Minibinder design against the bacterial repressor NrdR

NrdR is a bacterial transcriptional repressor that regulates ribonucleotide reductase genes. The site is a mostly helical surface formed by target residues 67 to 76 and 119 to 146, where nonpolar side chains lie among charged ones.

Target sequence: MRCPMCGLDDDKVVESRPAENGNAIRRRRECLGCHFRFTTFERSEGALRVLKRSGEREPFLREKVEGGLRAACKNRPITEADLERLVDELEQKVRAKGSLIQSSEIGVLILEGLAQLDQVAYMRFASVYKDFTGLADFQREVMMLEKTTQPKHRRRRKDDV

The starting design is an 80-residue minibinder that faces the site with helices 1 and 3.

Starting sequence: DEEEFEERRKRIFKRLAKELKGYAEKIKERNPERAKLVEDAVESFENYGDDGYFLEFAIYVILLEEEEEEEEEEEEEELQ

Predicted structure:
Amino acid sequence: MRCPMCGLDDDKVVESRPAENGNAIRRRRECLGCHFRFTTFERSEGALRVLKRSGEREPFLREKVEGGLRAACKNRPITEADLERLVDELEQKVRAKGSLIQSSEIGVLILEGLAQLDQVAYMRFASVYKDFTGLADFQREVMMLEKTTQPKHRRRRKDDV
Amino acid sequence: DEEEFEERRKRIFKRLAKELKGYAEKIKERNPERAKLVEDAVESFENYGDDGYFLEFAIYVILLEEEEEEEEEEEEEELQ
């Protein structure tokens, strides 16, 4: 592993023991270049769970995320390749958060991805995810989306020099 | 779940369509062209269920056009 002191990727493990109630392995490492000692934690990959708003925990299922995205992107100029890429990126981000993620965090990641892909798909998903109750919610969301992206339908005549 | 998503989407967008009909009636005298666009978008959604078209024309375009009109009025007042 890369040494945090000198950057050399050459070390030895000098101690290992269980950590986090057996869900991780704590390892003490020594850099072979500068002899700096540092600690790493090793955890299994692929055991990702989703914490629902109800408090229930369920496994992360790529197909559930994909299904929601397909519904939001229906009849939009979005290729299967674009959709697959977004789902792959979302899964990587979700798994980088650790072994447990809140369903609300997944929703935020989806919205961030849709904002860059298709504004209509974004608004469809946001309306359901944020449970819009009226026109004012839609207007507020459109104004927020405009601040983070350049809308394709707007005019830019006032900024020409 | 796709089926639950679609049921919630339909409920939300039905409520939105009702509010936009009220908006169209409110502005009909001062901006009949915009009122017509809103009514057409709502009718398209109600007849064909095309919420993509509905969102693109009724909300996104109308919101941006109304904001542009307010900005133009402010600029004219400043120039006087």

All structures and binding outcomes here are computed, not measured. Each candidate is made from and compared with the parent, meaning the best design so far. Mutations are always in the binder.

The first candidate is E56D/Y60F, in helix 3. E56 forms a salt bridge with target R76 and rests against V120, while Y60 has no lasting contact. Bottom line on E56D/Y60F: much poorer predicted binding. No reliable pose emerges, so there are no contacts to explain the loss or to assign it to either mutation.

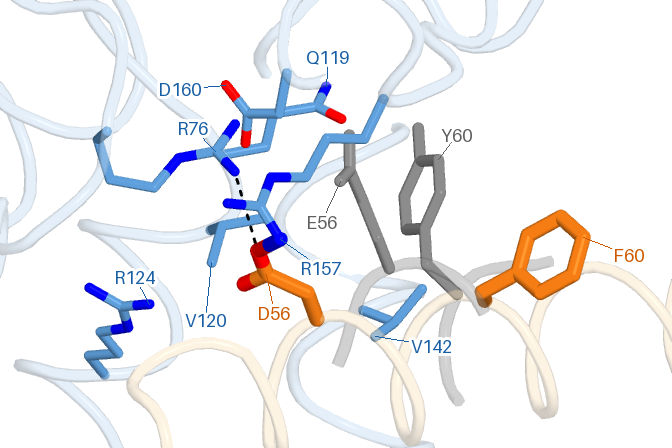
E56D/Y60F near target R76, V120 and R124, with old side chains in gray, new ones in orange and target residues in blue. Each close-up shows one of several predicted models, with close polar atoms joined by dashes; a bond that most other predictions lack is treated as absent in the text.

R8K/L63R alters both helices. R8 lies against target V128 and hydrogen-bonds to its backbone, and L63 touches target V142. The R8K/L63R variant, modelled in complex with the target, is seemingly a stronger binder and becomes the parent. In a shifted pose, K8 stays on V128 and forms a salt bridge with target D131. R63 keeps V142 while adding a hydrogen bond to target Q119 and a salt bridge with E146. Arginine plausibly suits this spot because its stem covers nonpolar surface while its tip reaches polar partners, though either mutation could supply the gain.

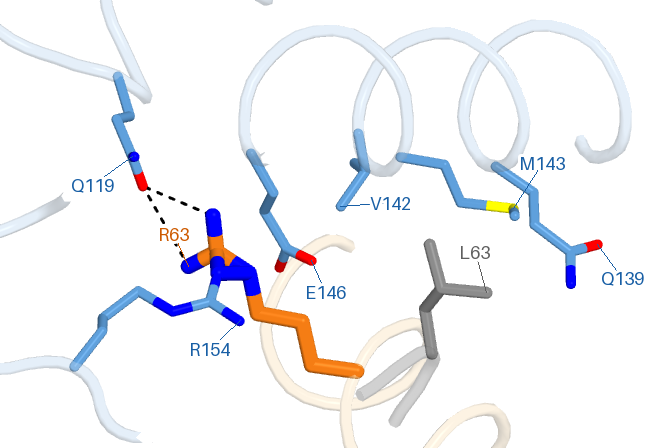
L63R with target Q119, V142 and E146.

D51V/E56A replaces two acids: D51, in the loop before helix 3, pairs with target R124, and E56 with target R76. After D51V/E56A, the binder is predicted to hold on far more loosely than the parent does. The model finds no dependable pose. Removing negative charge opposite these arginines is a likely cause, but the share of each mutation is unknown.

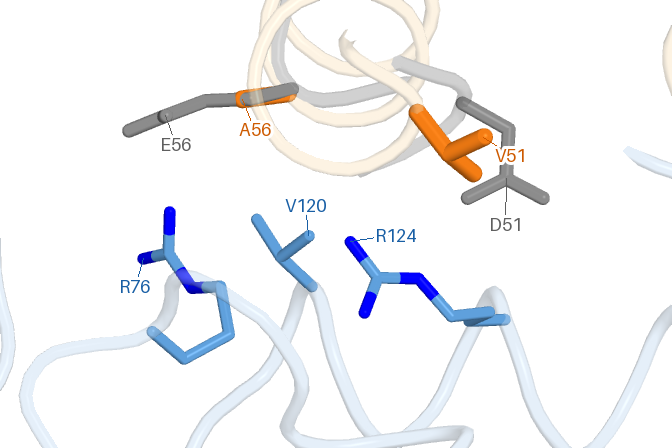
D51V/E56A with target R76, V120 and R124.

I62V/E67L lies in helix 3. I62 nestles among target L135, F138, Q139 and V142, whereas E67 has no persistent partner. Bottom line on I62V/E67L: poorer predicted binding. V62 keeps Q139 and V142 but no longer reaches L135 or F138, and L67 finds no partner. Valine is one carbon smaller and may underfill this patch, although E67L could also contribute.

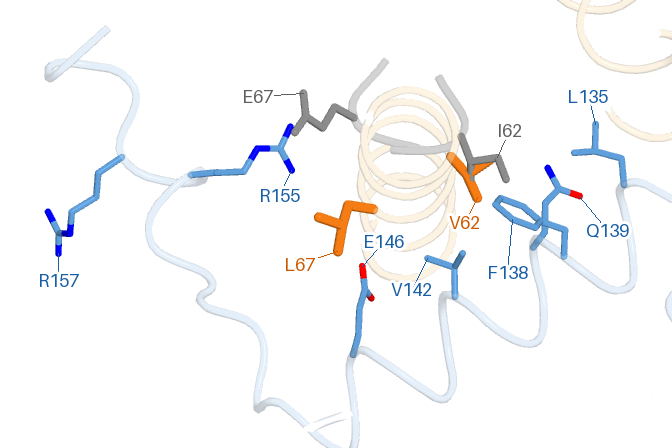
I62V/E67L with target L135, F138, Q139 and V142.

E19T changes a helix 1 residue that lies against target G134 and L135 and hydrogen-bonds to the L135 backbone. Modelled with the target, the E19T variant appears to be a much weaker binder. The pose moves, and T19 only grazes L135. Threonine probably cannot stand in for a carboxylate, which is a good acceptor for the exposed backbone NH groups at the start of a helix.

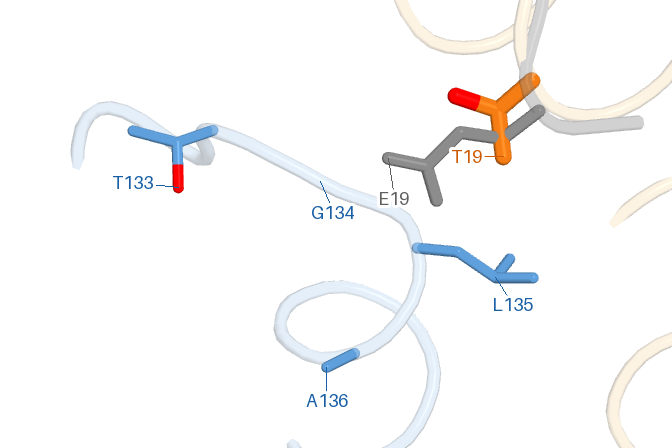
E19T with target T133, G134 and L135.

R9L/E19D revisits that position and also replaces R9, a helix 1 residue resting on target V128. After R9L/E19D, the binder is expected to grip the target more tightly than the parent does, and both mutations are carried forward. D19 preserves the backbone hydrogen bond to L135, and L9 lies against target V128 and R124. The pose shifts, restoring a contact between binder F5 and target A71 but separating K8 from D131. Leucine may fit the nonpolar surface better while aspartate retains the useful carboxylate, but their effects cannot be separated.

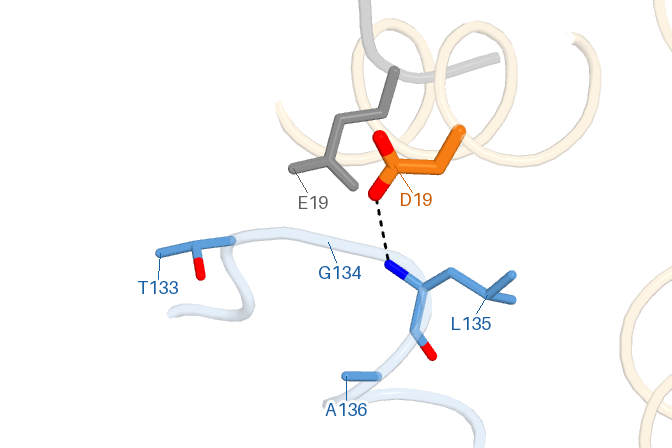
E19D with target T133, G134 and L135.

K8M/F13K stays in helix 1, where K8 touches target V128 and F13 touches target F138. Bottom line on K8M/F13K: predicted binding is essentially unaffected, and the parent stands. M8 keeps V128, and K13 has no steady partner. Binder R15 gains a salt bridge with target D131 and a hydrogen bond to the F132 backbone, which may offset the lost aromatic contact.

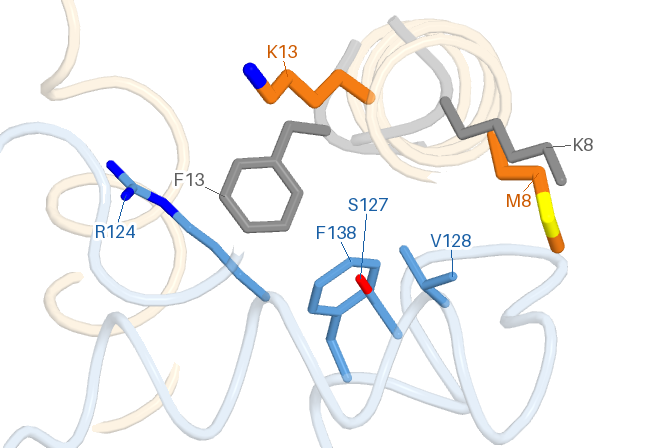
K8M/F13K with target S127, V128 and F138.

S44D/E70D alters residues in helices 2 and 3 that make no regular contact with the target. In the modelled complex, the S44D/E70D variant seems no different as a binder and is not kept. Neither aspartate engages the target, which is probably why little changes.

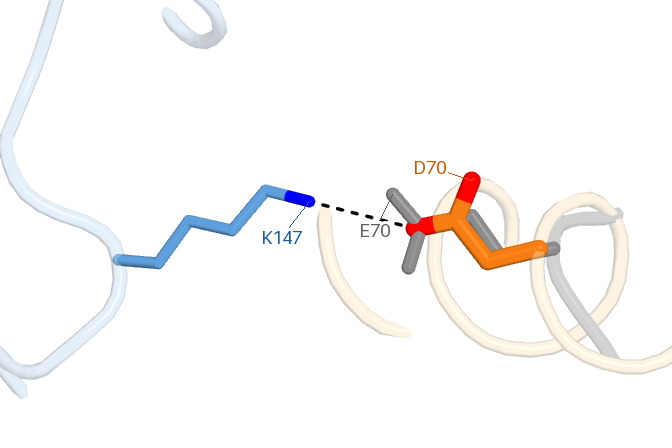
E70D with target K147.

I59E changes a helix 3 residue that sits against target V120, M123 and V142. After I59E, the binder is predicted to hold the target much more loosely than the parent does. E59 retains only V142. The likely cost is twofold: hydrophobic packing is lost, and a charge is placed on a surface that offers little to replace its surrounding water.

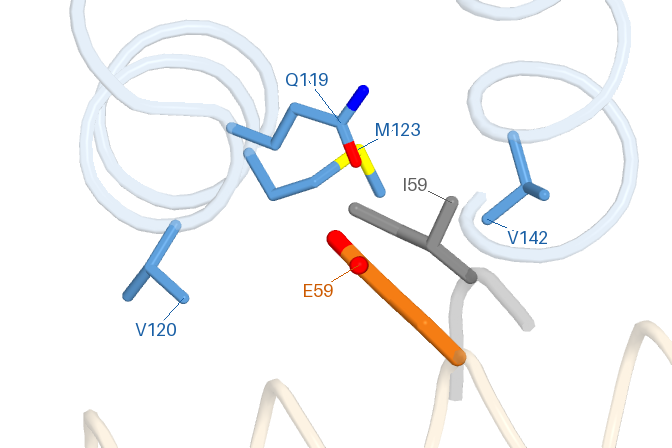
I59E with target Q119, V120, M123 and V142.

E56D now appears alone, shortening the acid that pairs with target R76 and touches V120. Bottom line on E56D: about the same computed binding, so E56 stays. D56 keeps V120 but loses the salt bridge, suggesting that this parent can do without a close ion pair here. The earlier E56D/Y60F result may therefore reflect Y60F, the combination or the different parent.

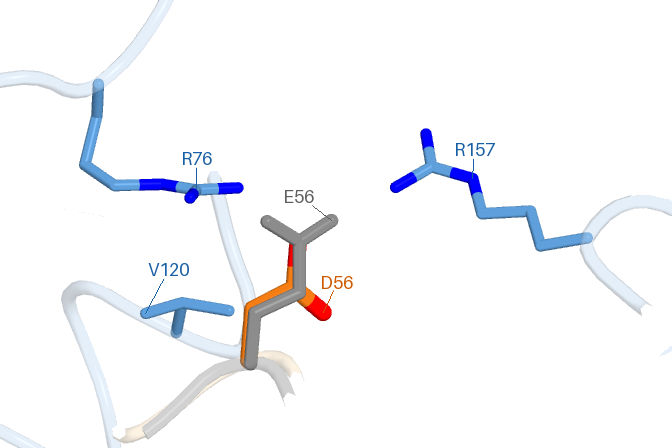
E56D with target R76 and V120, the old binder laid onto the new pose.

Y53F removes the hydroxyl from a loop residue that only brushes target K158. The modelled Y53F variant seems to bind much as the parent does and is not adopted. F53 has no stable contact, so the hydroxyl apparently adds little to the interface.

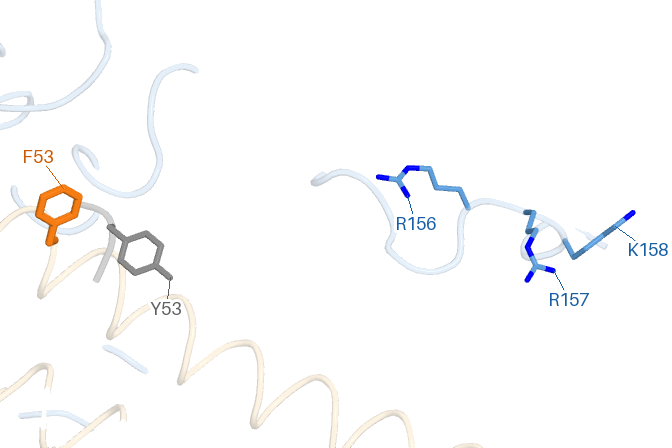
Y53F with target R156, R157 and K158.

F5L/D19M changes both ends of the helix 1 contact surface. F5 lies among target A71, A72, F125 and V128, and D19 hydrogen-bonds to the backbone of target L135. After F5L/D19M, the predicted hold on the target is far looser than the parent's. The pose shifts, L5 merely skims target D131, and M19 has no lasting contact. Binder K8 also leaves V128, and I12 leaves F138. Losing either the aromatic ring or the carboxylate could unseat the helix, and this candidate cannot distinguish them.

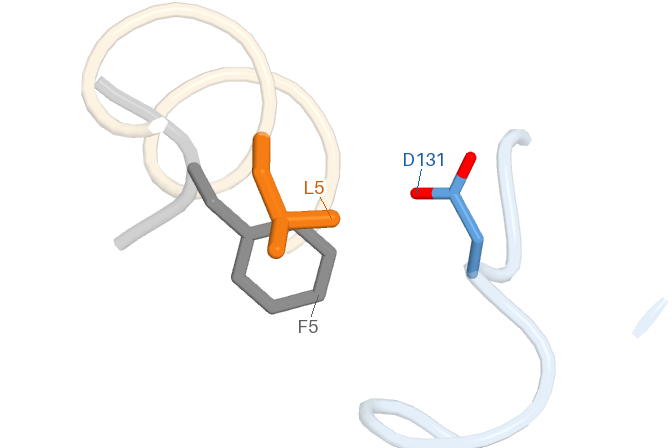
F5L with target D131, the old binder laid onto the new pose.

D51F/E56D alters the acids that pair with target R124 and R76, respectively. Bottom line on D51F/E56D: much poorer binding in the prediction. F51 hardly meets R124, and D56 has only faint contact with R76 and V120. Since E56D alone is tolerated in this same parent, D51F is the likelier cause, alone or in combination. A bulky, uncharged ring is presumably a poor substitute for an acid beside an arginine.

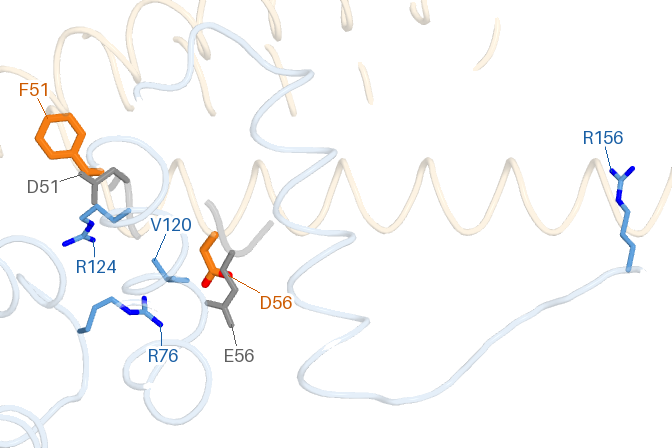
D51F/E56D with target R76, V120 and R124.

E68A replaces a helix 3 glutamate that has no steady contact with the target. The E68A variant, modelled with the target, is seemingly a stronger binder and becomes the parent. A68 has no contact either, and binder L9 loses its contact with target R124, so the contacts do not explain the gain. Alanine may stabilize the helix or ease repulsion in this glutamate-rich stretch.

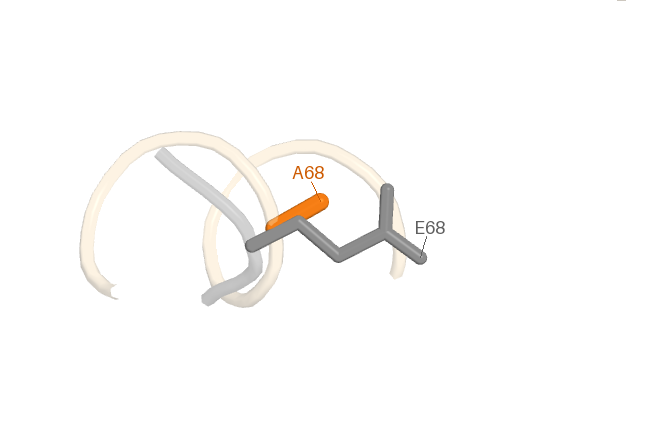
E68A, the old binder laid onto the new pose, with no target residue close enough to draw.

E56A by itself removes the acid that pairs with target R76 and rests on V120. After E56A, the binder is expected to hold on far more loosely than the parent does. A56 scarcely reaches V120, and binder E6 loses a salt bridge with target R124. Given that aspartate can be tolerated without pairing with R76, what seems to matter is negative charge in this area, enough side chain to meet V120, or both.

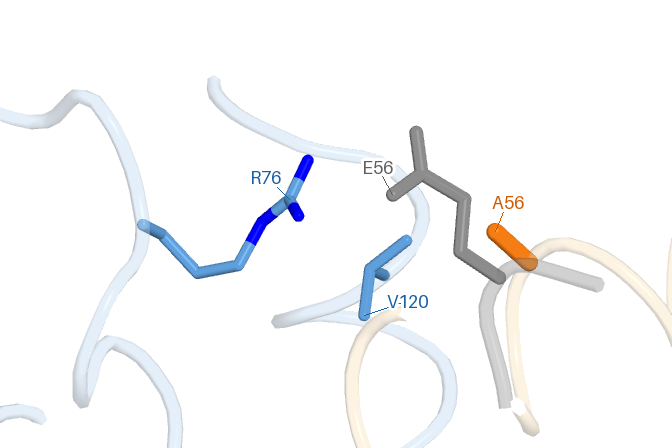
E56A with target R76 and V120.

I62V/E65A again shortens the isoleucine that touches target L135, F138, Q139 and V142, this time alongside a change at E65, which has no regular partner. Bottom line on I62V/E65A: much poorer predicted binding. V62 again loses L135 and F138, and A65 makes no lasting contact. The same loss in both I62V candidates points toward valine being too small, although it is never tested alone.

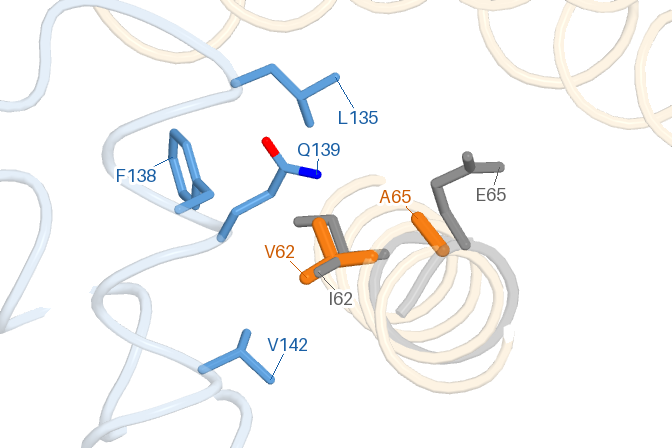
I62V/E65A with target L135, F138, Q139 and V142.

The best design overall is the E68A candidate, which carries R8K/R9L/E19D/L63R/E68A relative to the start. Its interface is modelled with confidence, and it is predicted to bind far better than the starting design.

Final sequence: DEEEFEEKLKRIFKRLAKDLKGYAEKIKERNPERAKLVEDAVESFENYGDDGYFLEFAIYVIRLEEEAEEEEEEEEEELQ

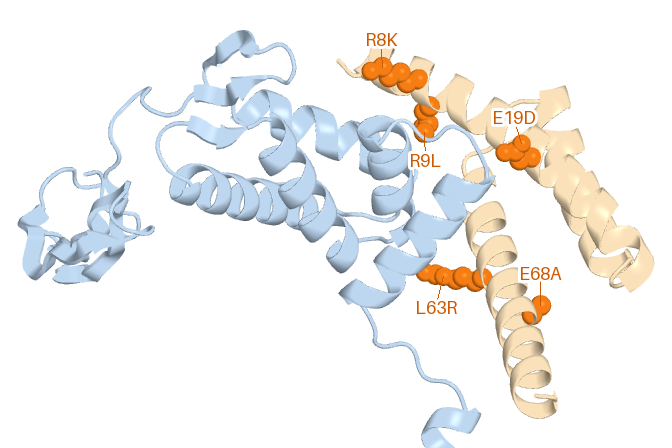
The final complex, with the target in pale blue, the binder in pale orange and side chains that differ from the start as orange spheres.

The predictions favor a binder that covers the nonpolar middle of this site with well-fitting hydrophobic side chains. In helix 1, F5 meets target A71, F125 and V128, while L9, I12, L16 and L20 continue the strip across V128, F138 and L135. In helix 3, L55, I59 and I62 cover target V120, M123, L135, F138 and V142. Isoleucine is favored over glutamate at 59 and, less directly, over valine at 62.

Around that core, the predictions favor an acid at binder position 19 for the target L135 backbone, and another at 56 beside target R76 and V120. Binder E6 pairs with target K74 and R124, and R63 reaches target Q119 and E146, though neither is tested alone. D51 also seems worth keeping, despite having no steady contact in the final model. Binder positions 8, 13, 44, 53 and 70 appear to tolerate the substitutions tried, and alanine is favored at 68 for reasons the contacts do not show. The changes to avoid, on these predictions, are putting charge into the hydrophobic core, shrinking its side chains, and replacing the acids at 19, 51 or 56 with uncharged residues.